Antibody edits against a Pseudomonadota tail terminator

The antibody covers a compact patch near the N-terminus of the tail terminator protein from Pseudomonadota: one face of a helix, the loop that follows it, and a tryptophan from later in the chain. Much of this surface is small and nonpolar, with a glutamine and an arginine standing out from the helix.

Target: MLELEPVLVQRLAALPAFTGWRISGGTDAANRTRVPGADVRMSGANGAAERRTVSQLQFVWTVGLVVSRGDNAAGELGAAMRAALGALHNWRPGNVAGQEWTELQFANVREAAFSESGLAGFEISFTTTTLVPGQT

Starting antibody Fv: VH: EVQLVQSGAEVKKPGSSVKVSCKASGGTFSTYLYSWVRQAPGQGLEWMGGILPIIGEANYAQKFQGRVTITADESTSTAYMELSSLRSEDTAVYYCARGQQDDKFLLDSWGQGTLVTVSS VL: NFMLTQPHSVSESPGKTVTISCTRSSGSIGDRFIYWYQQRPGSAPTTVIYRNSKRASGVPDRFSGSIDSSSNSASLTISGLKTEDEADYYCQSYGDGLYSMVFGGGTKLTVL

Predicted structure:
Amino acid sequence: MLELEPVLVQRLAALPAFTGWRISGGTDAANRTRVPGADVRMSGANGAAERRTVSQLQFVWTVGLVVSRGDNAAGELGAAMRAALGALHNWRPGNVAGQEWTELQFANVREAAFSESGLAGFEISFTTTTLVPGQT
Amino acid sequence: EVQLVQSGAEVKKPGSSVKVSCKASGGTFSTYLYSWVRQAPGQGLEWMGGILPIIGEANYAQKFQGRVTITADESTSTAYMELSSLRSEDTAVYYCARGQQDDKFLLDSWGQGTLVTVSS
Amino acid sequence: NFMLTQPHSVSESPGKTVTISCTRSSGSIGDRFIYWYQQRPGSAPTTVIYRNSKRASGVPDRFSGSIDSSSNSASLTISGLKTEDEADYYCQSYGDGLYSMVFGGGTKLTVL
């Protein structure tokens, strides 16, 4: 299930708007203080209990974007947000390590909170679904 | 040091196809962007397309759309470029190049090049 | 989407300074990074400058890169020119399409 994390990291890293950005996964050892940066994490899952042999699980994947505040911050964040949405919304990862994932769907965006005063950012969340074998 | 080894030179007839291989060593094959760039005799560098194997998705320059197919085989750490409906103007050296992990557009490793000659 | 235009050739004497330009046809030069490659006859290109101004490993500090918004161009500058610097030089950037790259036409540097 977390095998989707490096797939999402690499898809963002290949976008022009993210060239020169730090792109990190929630399970990797990256130094997350570098900016501009993007952080990809699985932030939750919801289950459907109606299946007999498999469970359909909806996973929430969150892309956190952070830049330095300044004259270019709104432009840089806006470009990154548009690029992330264009690359991920309705994009189907397919089979990842034996698991079949549905198209990512945009769920929400919210302002990110930072302890450092010189930072600005947003978190964009997407949902996607996979089947997890259940007890018969 | 060279970490990309390409298949050898080929002579082809117009209308046929060519498939060039690019075997990678060093680093994780699947997380690098592999780009194909050609150079006709006496001419500049021309981007043809690329693939990021962990995604499995290729994309192509509009000029080559419909004639080029770029694939990757993770089990052999090999990228492939196939160009069909060859014409004499496709005579060129074909390079594979690998983007850096932190900057996919920095081509920091290049194969030795594969000369493809298209003649009647 | 855009083109990168380089002079076809430049020449200069050993010990002098040469500048190779790379002009972007549309959009701002500062919107996307510029990379520079050196290619000697019969060989694959090698990286000289990345992300506008950073030298690749092993590249002497007499090579430098810059961008200029007023002329909408990037420049590769080689000071203390040596005969081994004679090569073709390409600027490169990236386009709007997935994985898309844009190369300049190349500049042949002759050291006389």

All structures and binding outcomes here come from computation, with nothing measured. Numbering runs sequentially along each chain and follows no antibody scheme. Antibody residues are marked heavy or light.

At the start, heavy Thr31 in CDR-H1 and heavy Leu52, Ile54 and Ile55 in CDR-H2 lie against the helix, where heavy Glu57 forms a salt bridge with target Arg11. CDR-H3 spans the helix end and the loop, alongside light Phe33, Tyr94 and Tyr99. Each trial is made on, and compared with, the working design, meaning the best so far.

Trial 1. Heavy Ile54Val is paired with heavy Phe105Arg in CDR-H3. The isoleucine rests on target Pro6, Val7 and Gln10, and the phenylalanine on target Pro16 and Thr19. The variant is predicted to bind worse and is dropped. Its pose is too uncertain to give contacts. Valine may reach the helix less well, or arginine may put a charge against a largely nonpolar loop.

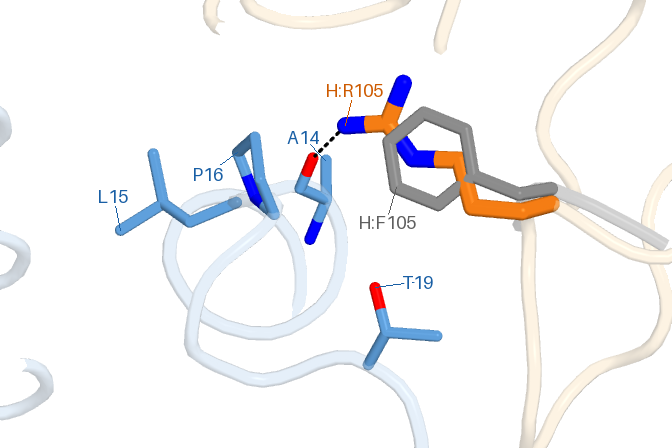
Heavy Phe105Arg is shown with the old side chain in gray, the new one in orange, and target Ala14, Leu15, Pro16 and Thr19 in blue. These views use one predicted model apiece and draw its polar contacts as dashes; the discussion ignores those that don't recur across predictions.

Trial 2. Heavy Ile54Leu and Ile55Leu change neighbours in CDR-H2. The first covers target Pro6, Val7 and Gln10, the second target Val7, Arg11 and Trp91. Predicted binding is far weaker, so both isoleucines stay. No reliable pose emerges. Leucine is about as large and greasy as isoleucine but branches differently, which suggests that shape matters at one or both positions.

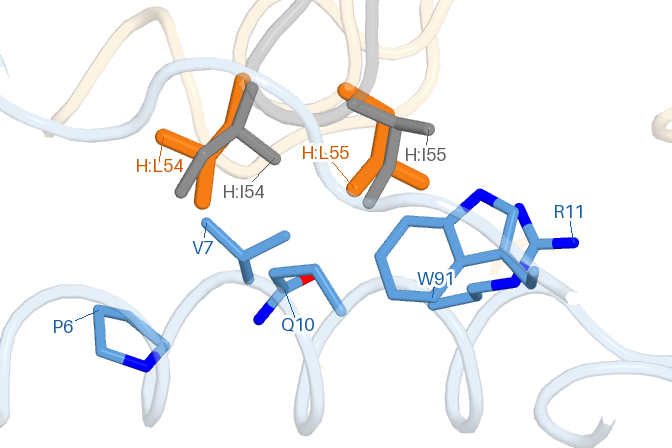
Heavy Ile54Leu and Ile55Leu appear with target Pro6, Val7, Gln10, Arg11 and Trp91.

Trial 3. Heavy Thr31Ser removes a methyl group from a residue lying against target Gln10, while heavy Asp103Ser replaces a CDR-H3 residue that only grazes target Thr19. Predicted affinity decreases sharply, and neither edit is kept. The antibody cannot be placed with confidence. Lost packing or a change in CDR-H3 shape could be responsible.

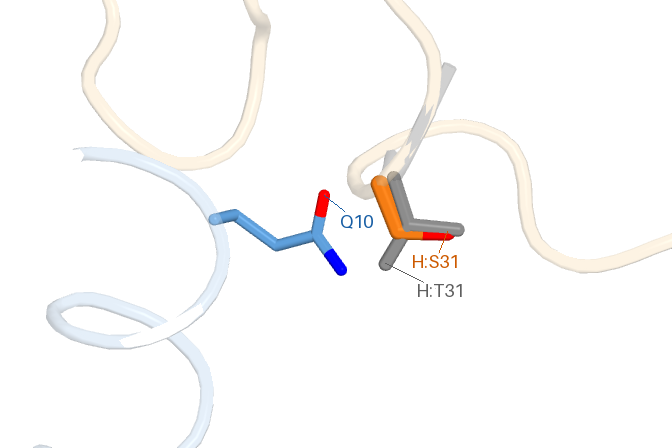
Heavy Thr31Ser is laid onto the earlier design's pose beside target Gln10.

Trial 4. Light Gly97Glu adds an acidic side chain in CDR-L3, where the glycine has no consistent contact with the target. This variant is predicted to bind better and becomes the working design. The glutamate makes no steady contact either, so contacts do not explain the gain. An effect on loop conformation or overall charge is possible.

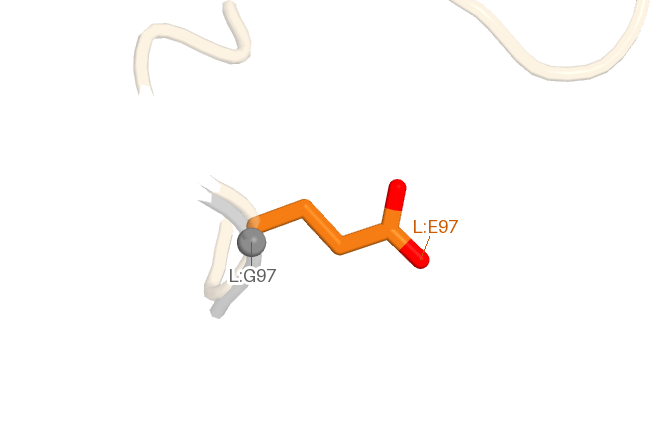
Light Gly97Glu is shown with no target residue close enough to draw.

Trial 5. Heavy Lys104Asp in CDR-H3 comes with light Gly95Ile in CDR-L3. The lysine hydrogen-bonds to target Gln10 and lies across target Ala13 and Ala14, while the glycine just brushes target Pro16. The result is expected to be a much weaker binder and is set aside. There is no dependable pose. Aspartate probably cannot replace the lysine's contacts, and isoleucine may crowd CDR-L3.

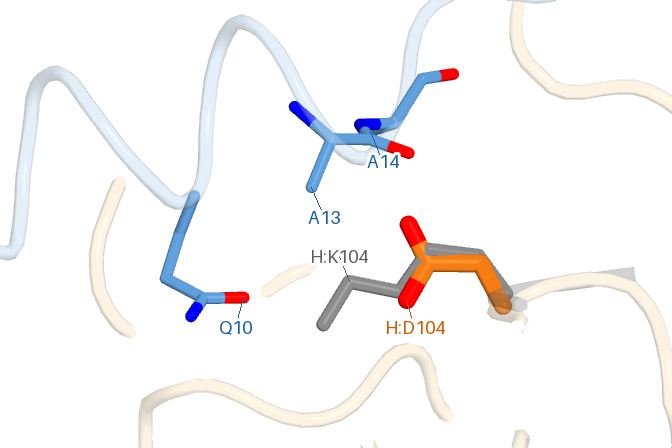
Heavy Lys104Asp is overlaid on the earlier pose with target Gln10, Ala13 and Ala14.

Trial 6. Heavy Asp103Leu is made alone, at a residue with only marginal contact to target Thr19. Predicted affinity decreases greatly, and the aspartate stays. The variant has no trustworthy pose, and so faint a contact hardly explains the loss. The aspartate may instead support the shape of CDR-H3, which would also fit the serine result in trial 3.

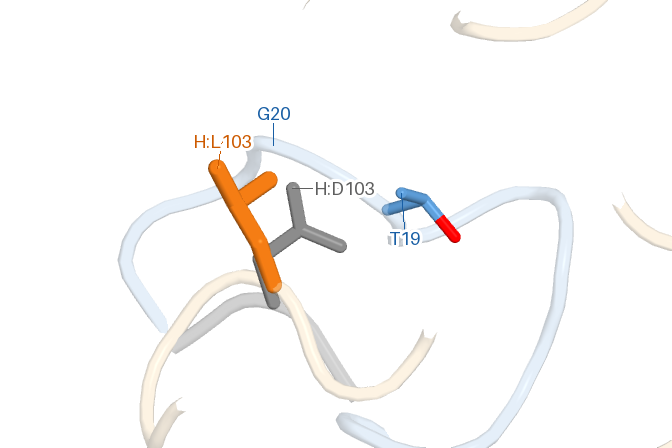
Heavy Asp103Leu is placed on the earlier pose near target Thr19 and Gly20.

Trial 7. Heavy Gln101His in CDR-H3 accompanies light Tyr94Ser in CDR-L3. The glutamine skims target Gln10, and the tyrosine sits against target Pro16 and Thr19. Predicted binding is stronger, and both edits are carried forward. The histidine stays peripheral, while the serine keeps only the proline contact. Elsewhere, heavy Glu57 gains a hydrogen bond to target Trp91, and heavy Phe105 adds packing against target Pro16. Removing the bulky ring may let the surfaces settle together.

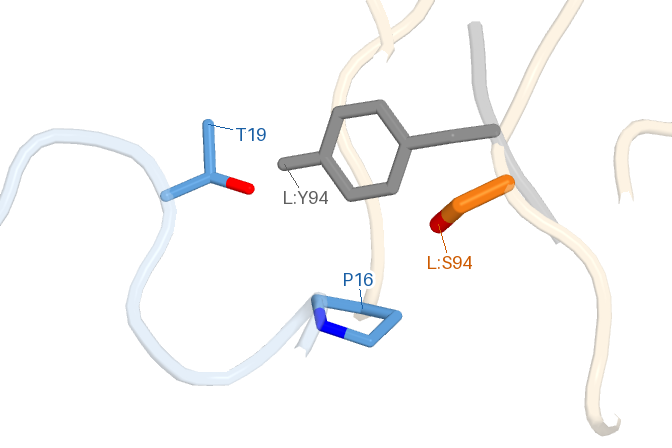
Light Tyr94Ser is seen beside target Pro16 and Thr19.

Trial 8. Heavy Asp102Gly alters a CDR-H3 residue that scarcely reaches target Gly20, and light Arg32Trp a CDR-L1 residue leaning on target Pro16. The pair is predicted to bind far worse and is discarded. With the pose unresolved, the cause is a guess: glycine may loosen CDR-H3, or rigid tryptophan may not fit where flexible arginine does.

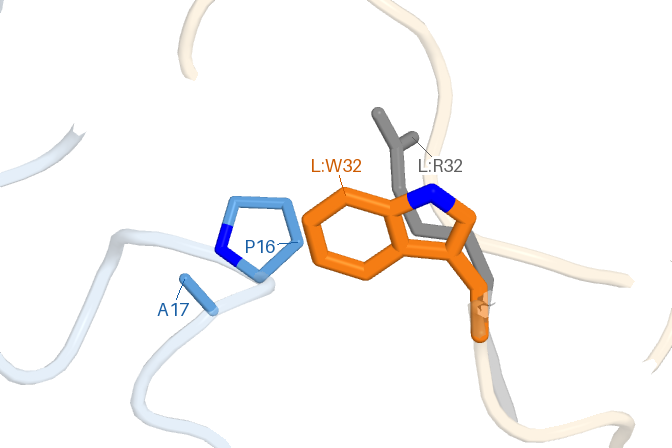
Light Arg32Trp is laid onto the earlier pose with target Pro16 and Ala17.

Trial 9. Light Arg51Leu in CDR-L2 is combined with light Tyr99Gly in CDR-L3. The arginine lightly touches target Thr19 and Gly20, and the tyrosine covers target Ala14. Predicted binding is much weaker, leaving the working design as it is. No convincing pose is found. Glycine removes a side chain and frees the backbone, but losing the arginine's charge could matter as well.

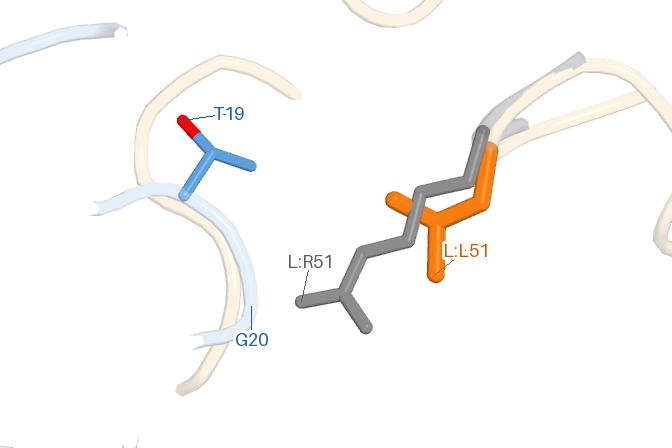
Light Arg51Leu is superimposed on the earlier pose near target Thr19 and Gly20.

Trial 10. Light Phe33Tyr adds a hydroxyl to the CDR-L1 ring on target Thr19, and light Ser94Thr adds a methyl beside target Pro16. Predicted affinity decreases, so neither is kept. Both residues retain their partners, while heavy Phe105 gains contact with target Leu15, and light Leu98 with target Ala14 and Leu15. The contacts do not explain the decline, and added packing need not mean stronger predicted binding.

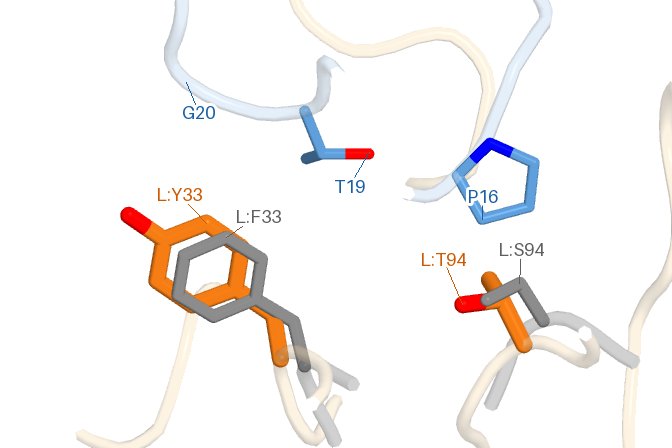
Light Phe33Tyr and Ser94Thr appear with target Pro16, Thr19 and Gly20.

Trial 11. Heavy His101Gln restores the starting residue where histidine makes only glancing contact with target Gln10. Predicted affinity is essentially unchanged, and the working design keeps histidine. Glutamine is just as peripheral. Since undoing this half of trial 7 makes little difference, light Tyr94Ser probably accounts for that gain.

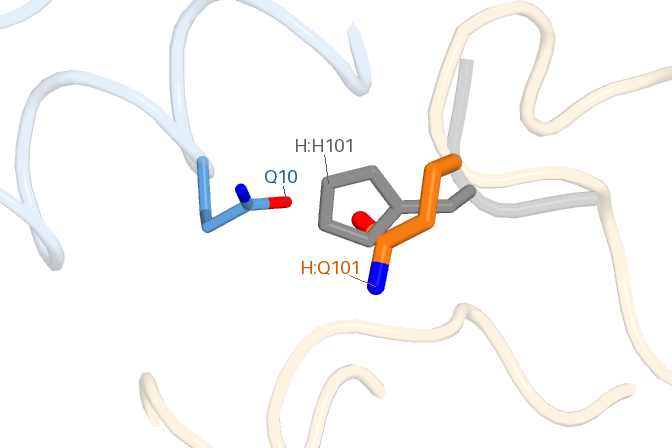
Heavy His101Gln is shown next to target Gln10.

Trial 12. Heavy Lys104Asp is now made alone, replacing the residue that hydrogen-bonds to target Gln10 and covers target Ala13 and Ala14. The variant is expected to be a far weaker binder, so lysine remains. Its pose is uncertain, but this edit is enough for a large loss without light Gly95Ile. Lysine offers a long aliphatic stem and a hydrogen-bond donor, and short, negative aspartate likely fails in both roles.

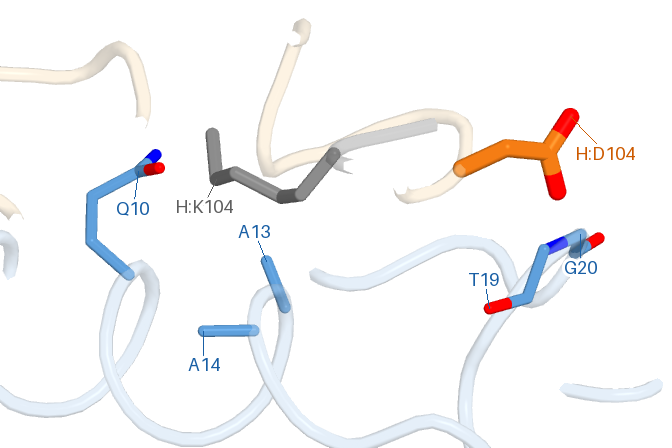
Heavy Lys104Asp is set on the earlier pose among target Gln10, Ala13, Ala14, Thr19 and Gly20.

Trial 13. Light Ser94Pro and Tyr99Leu change the CDR-L3 residues touching target Pro16 and Ala14, respectively. Predicted affinity increases, and both enter the working design. The new proline still meets target Pro16, and the leucine's backbone hydrogen-bonds to the backbone of target Ala14. Heavy Ile55, heavy Phe105 and light Leu98 gain packing with target Val7, Leu15 and Arg11, in that order. The pair may hold CDR-L3 in a better-fitting shape, though neither edit can be credited alone.

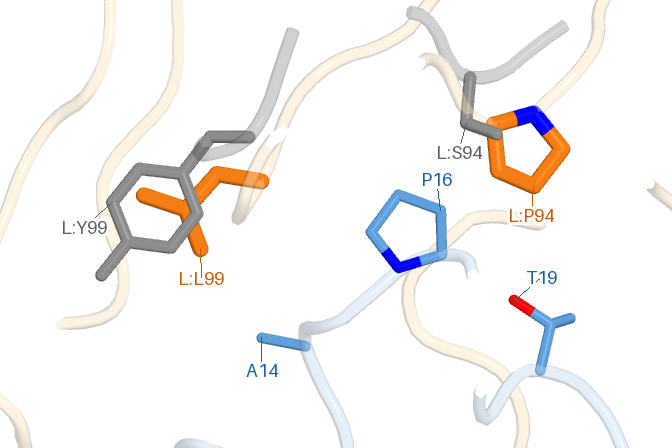
Light Ser94Pro and Tyr99Leu are drawn with target Ala14, Pro16 and Thr19.

Trial 14. Heavy Thr31Gln lengthens the side chain against target Gln10, and light Leu98Ile reshapes the one against target Arg11, Ala14 and Leu15. The variant is predicted to bind about as well and is not carried forward. Both new residues keep the same partners, suggesting some tolerance at these positions.

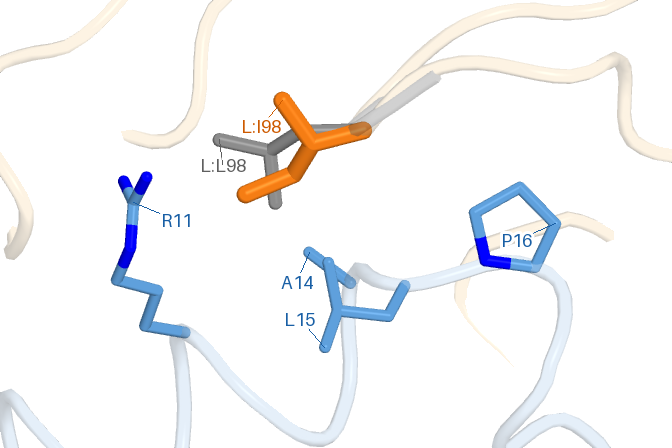
Light Leu98Ile is shown with target Arg11, Ala14, Leu15 and Pro16.

Trial 15. Light Pro94Ile and Asp96Tyr both lie near target Pro16, which the proline rests against and the aspartate only brushes. Predicted binding is far weaker, and the edits are dropped. Isoleucine touches target Pro16 and also Thr19, while tyrosine remains marginal. Across the interface, heavy Leu52 loses contact with target Gln10, heavy Ile55 loses target Val7, and heavy Glu57 loses its hydrogen bond to target Trp91. Extra bulk in CDR-L3 may lever CDR-H2 away from the helix.

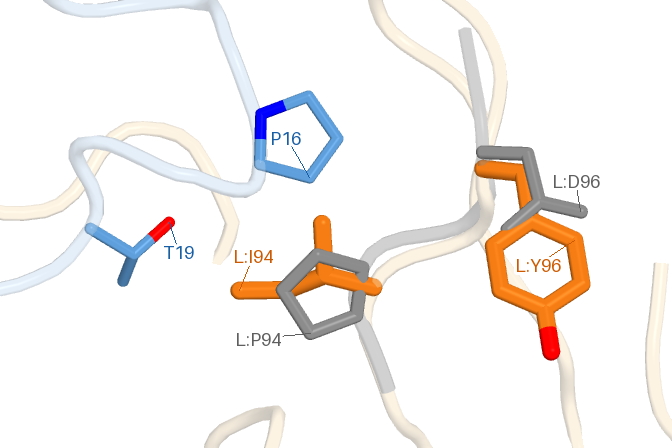
Light Pro94Ile and Asp96Tyr appear beside target Pro16 and Thr19.

Trial 16. Light Pro94Trp enlarges the residue on target Pro16, while light Leu98Val shortens the one spanning target Arg11, Ala14 and Leu15. This variant is predicted to bind much worse and is not kept. It cannot be positioned reliably. Crowding by tryptophan would fit the other results at light position 94, although valine's shorter reach may contribute.

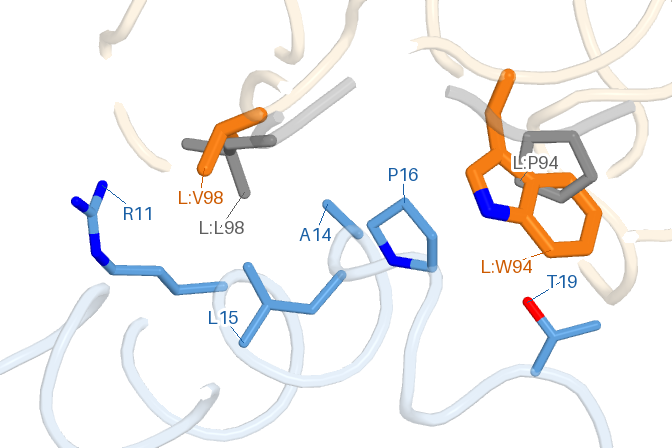
Light Pro94Trp and Leu98Val are shown with target Arg11, Ala14, Leu15, Pro16 and Thr19.

The best design overall is the one from trial 13, which differs from the start by heavy Gln101His and light Tyr94Pro, Gly97Glu and Tyr99Leu. It is predicted to bind far better than the start, and its interface is modelled with confidence.

Final design: VH: EVQLVQSGAEVKKPGSSVKVSCKASGGTFSTYLYSWVRQAPGQGLEWMGGILPIIGEANYAQKFQGRVTITADESTSTAYMELSSLRSEDTAVYYCARGQHDDKFLLDSWGQGTLVTVSS VL: NFMLTQPHSVSESPGKTVTISCTRSSGSIGDRFIYWYQQRPGSAPTTVIYRNSKRASGVPDRFSGSIDSSSNSASLTISGLKTEDEADYYCQSPGDELLSMVFGGGTKLTVL

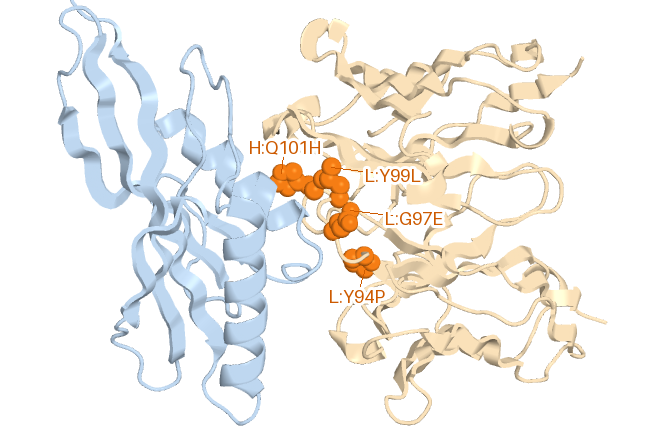
The whole final complex has the target in pale blue and the antibody in pale orange, with side chains that differ from the start as orange spheres.

Along the target helix, the predictions favor branched nonpolar side chains: heavy Leu52, Ile54 and Ile55 together cover target Pro6, Val7, Gln10 and Arg11. Two long charged residues supply the polar contacts, heavy Glu57 to target Arg11 and Trp91, and heavy Lys104 to target Gln10.

Over the helix end and loop, they favor aromatic rings at heavy 105 and light 33, arginine at light 32, and leucine or isoleucine at light 98. Light 94 appears to need a compact residue against target Pro16. The best combination has proline there and leucine at light 99, whose backbone bonds to target Ala14. Light Glu97 and heavy Asp103 are also favored despite little or no direct contact.

The clearest edits to avoid are heavy Lys104Asp and Asp103Leu, each of which greatly weakens predicted binding by itself. Paired edits argue, less firmly, against bulk at light 94, leucines at heavy 54 and 55, arginine at heavy 105, glycine at heavy 102 or light 99, and nonpolar replacements for light Arg32 and Arg51.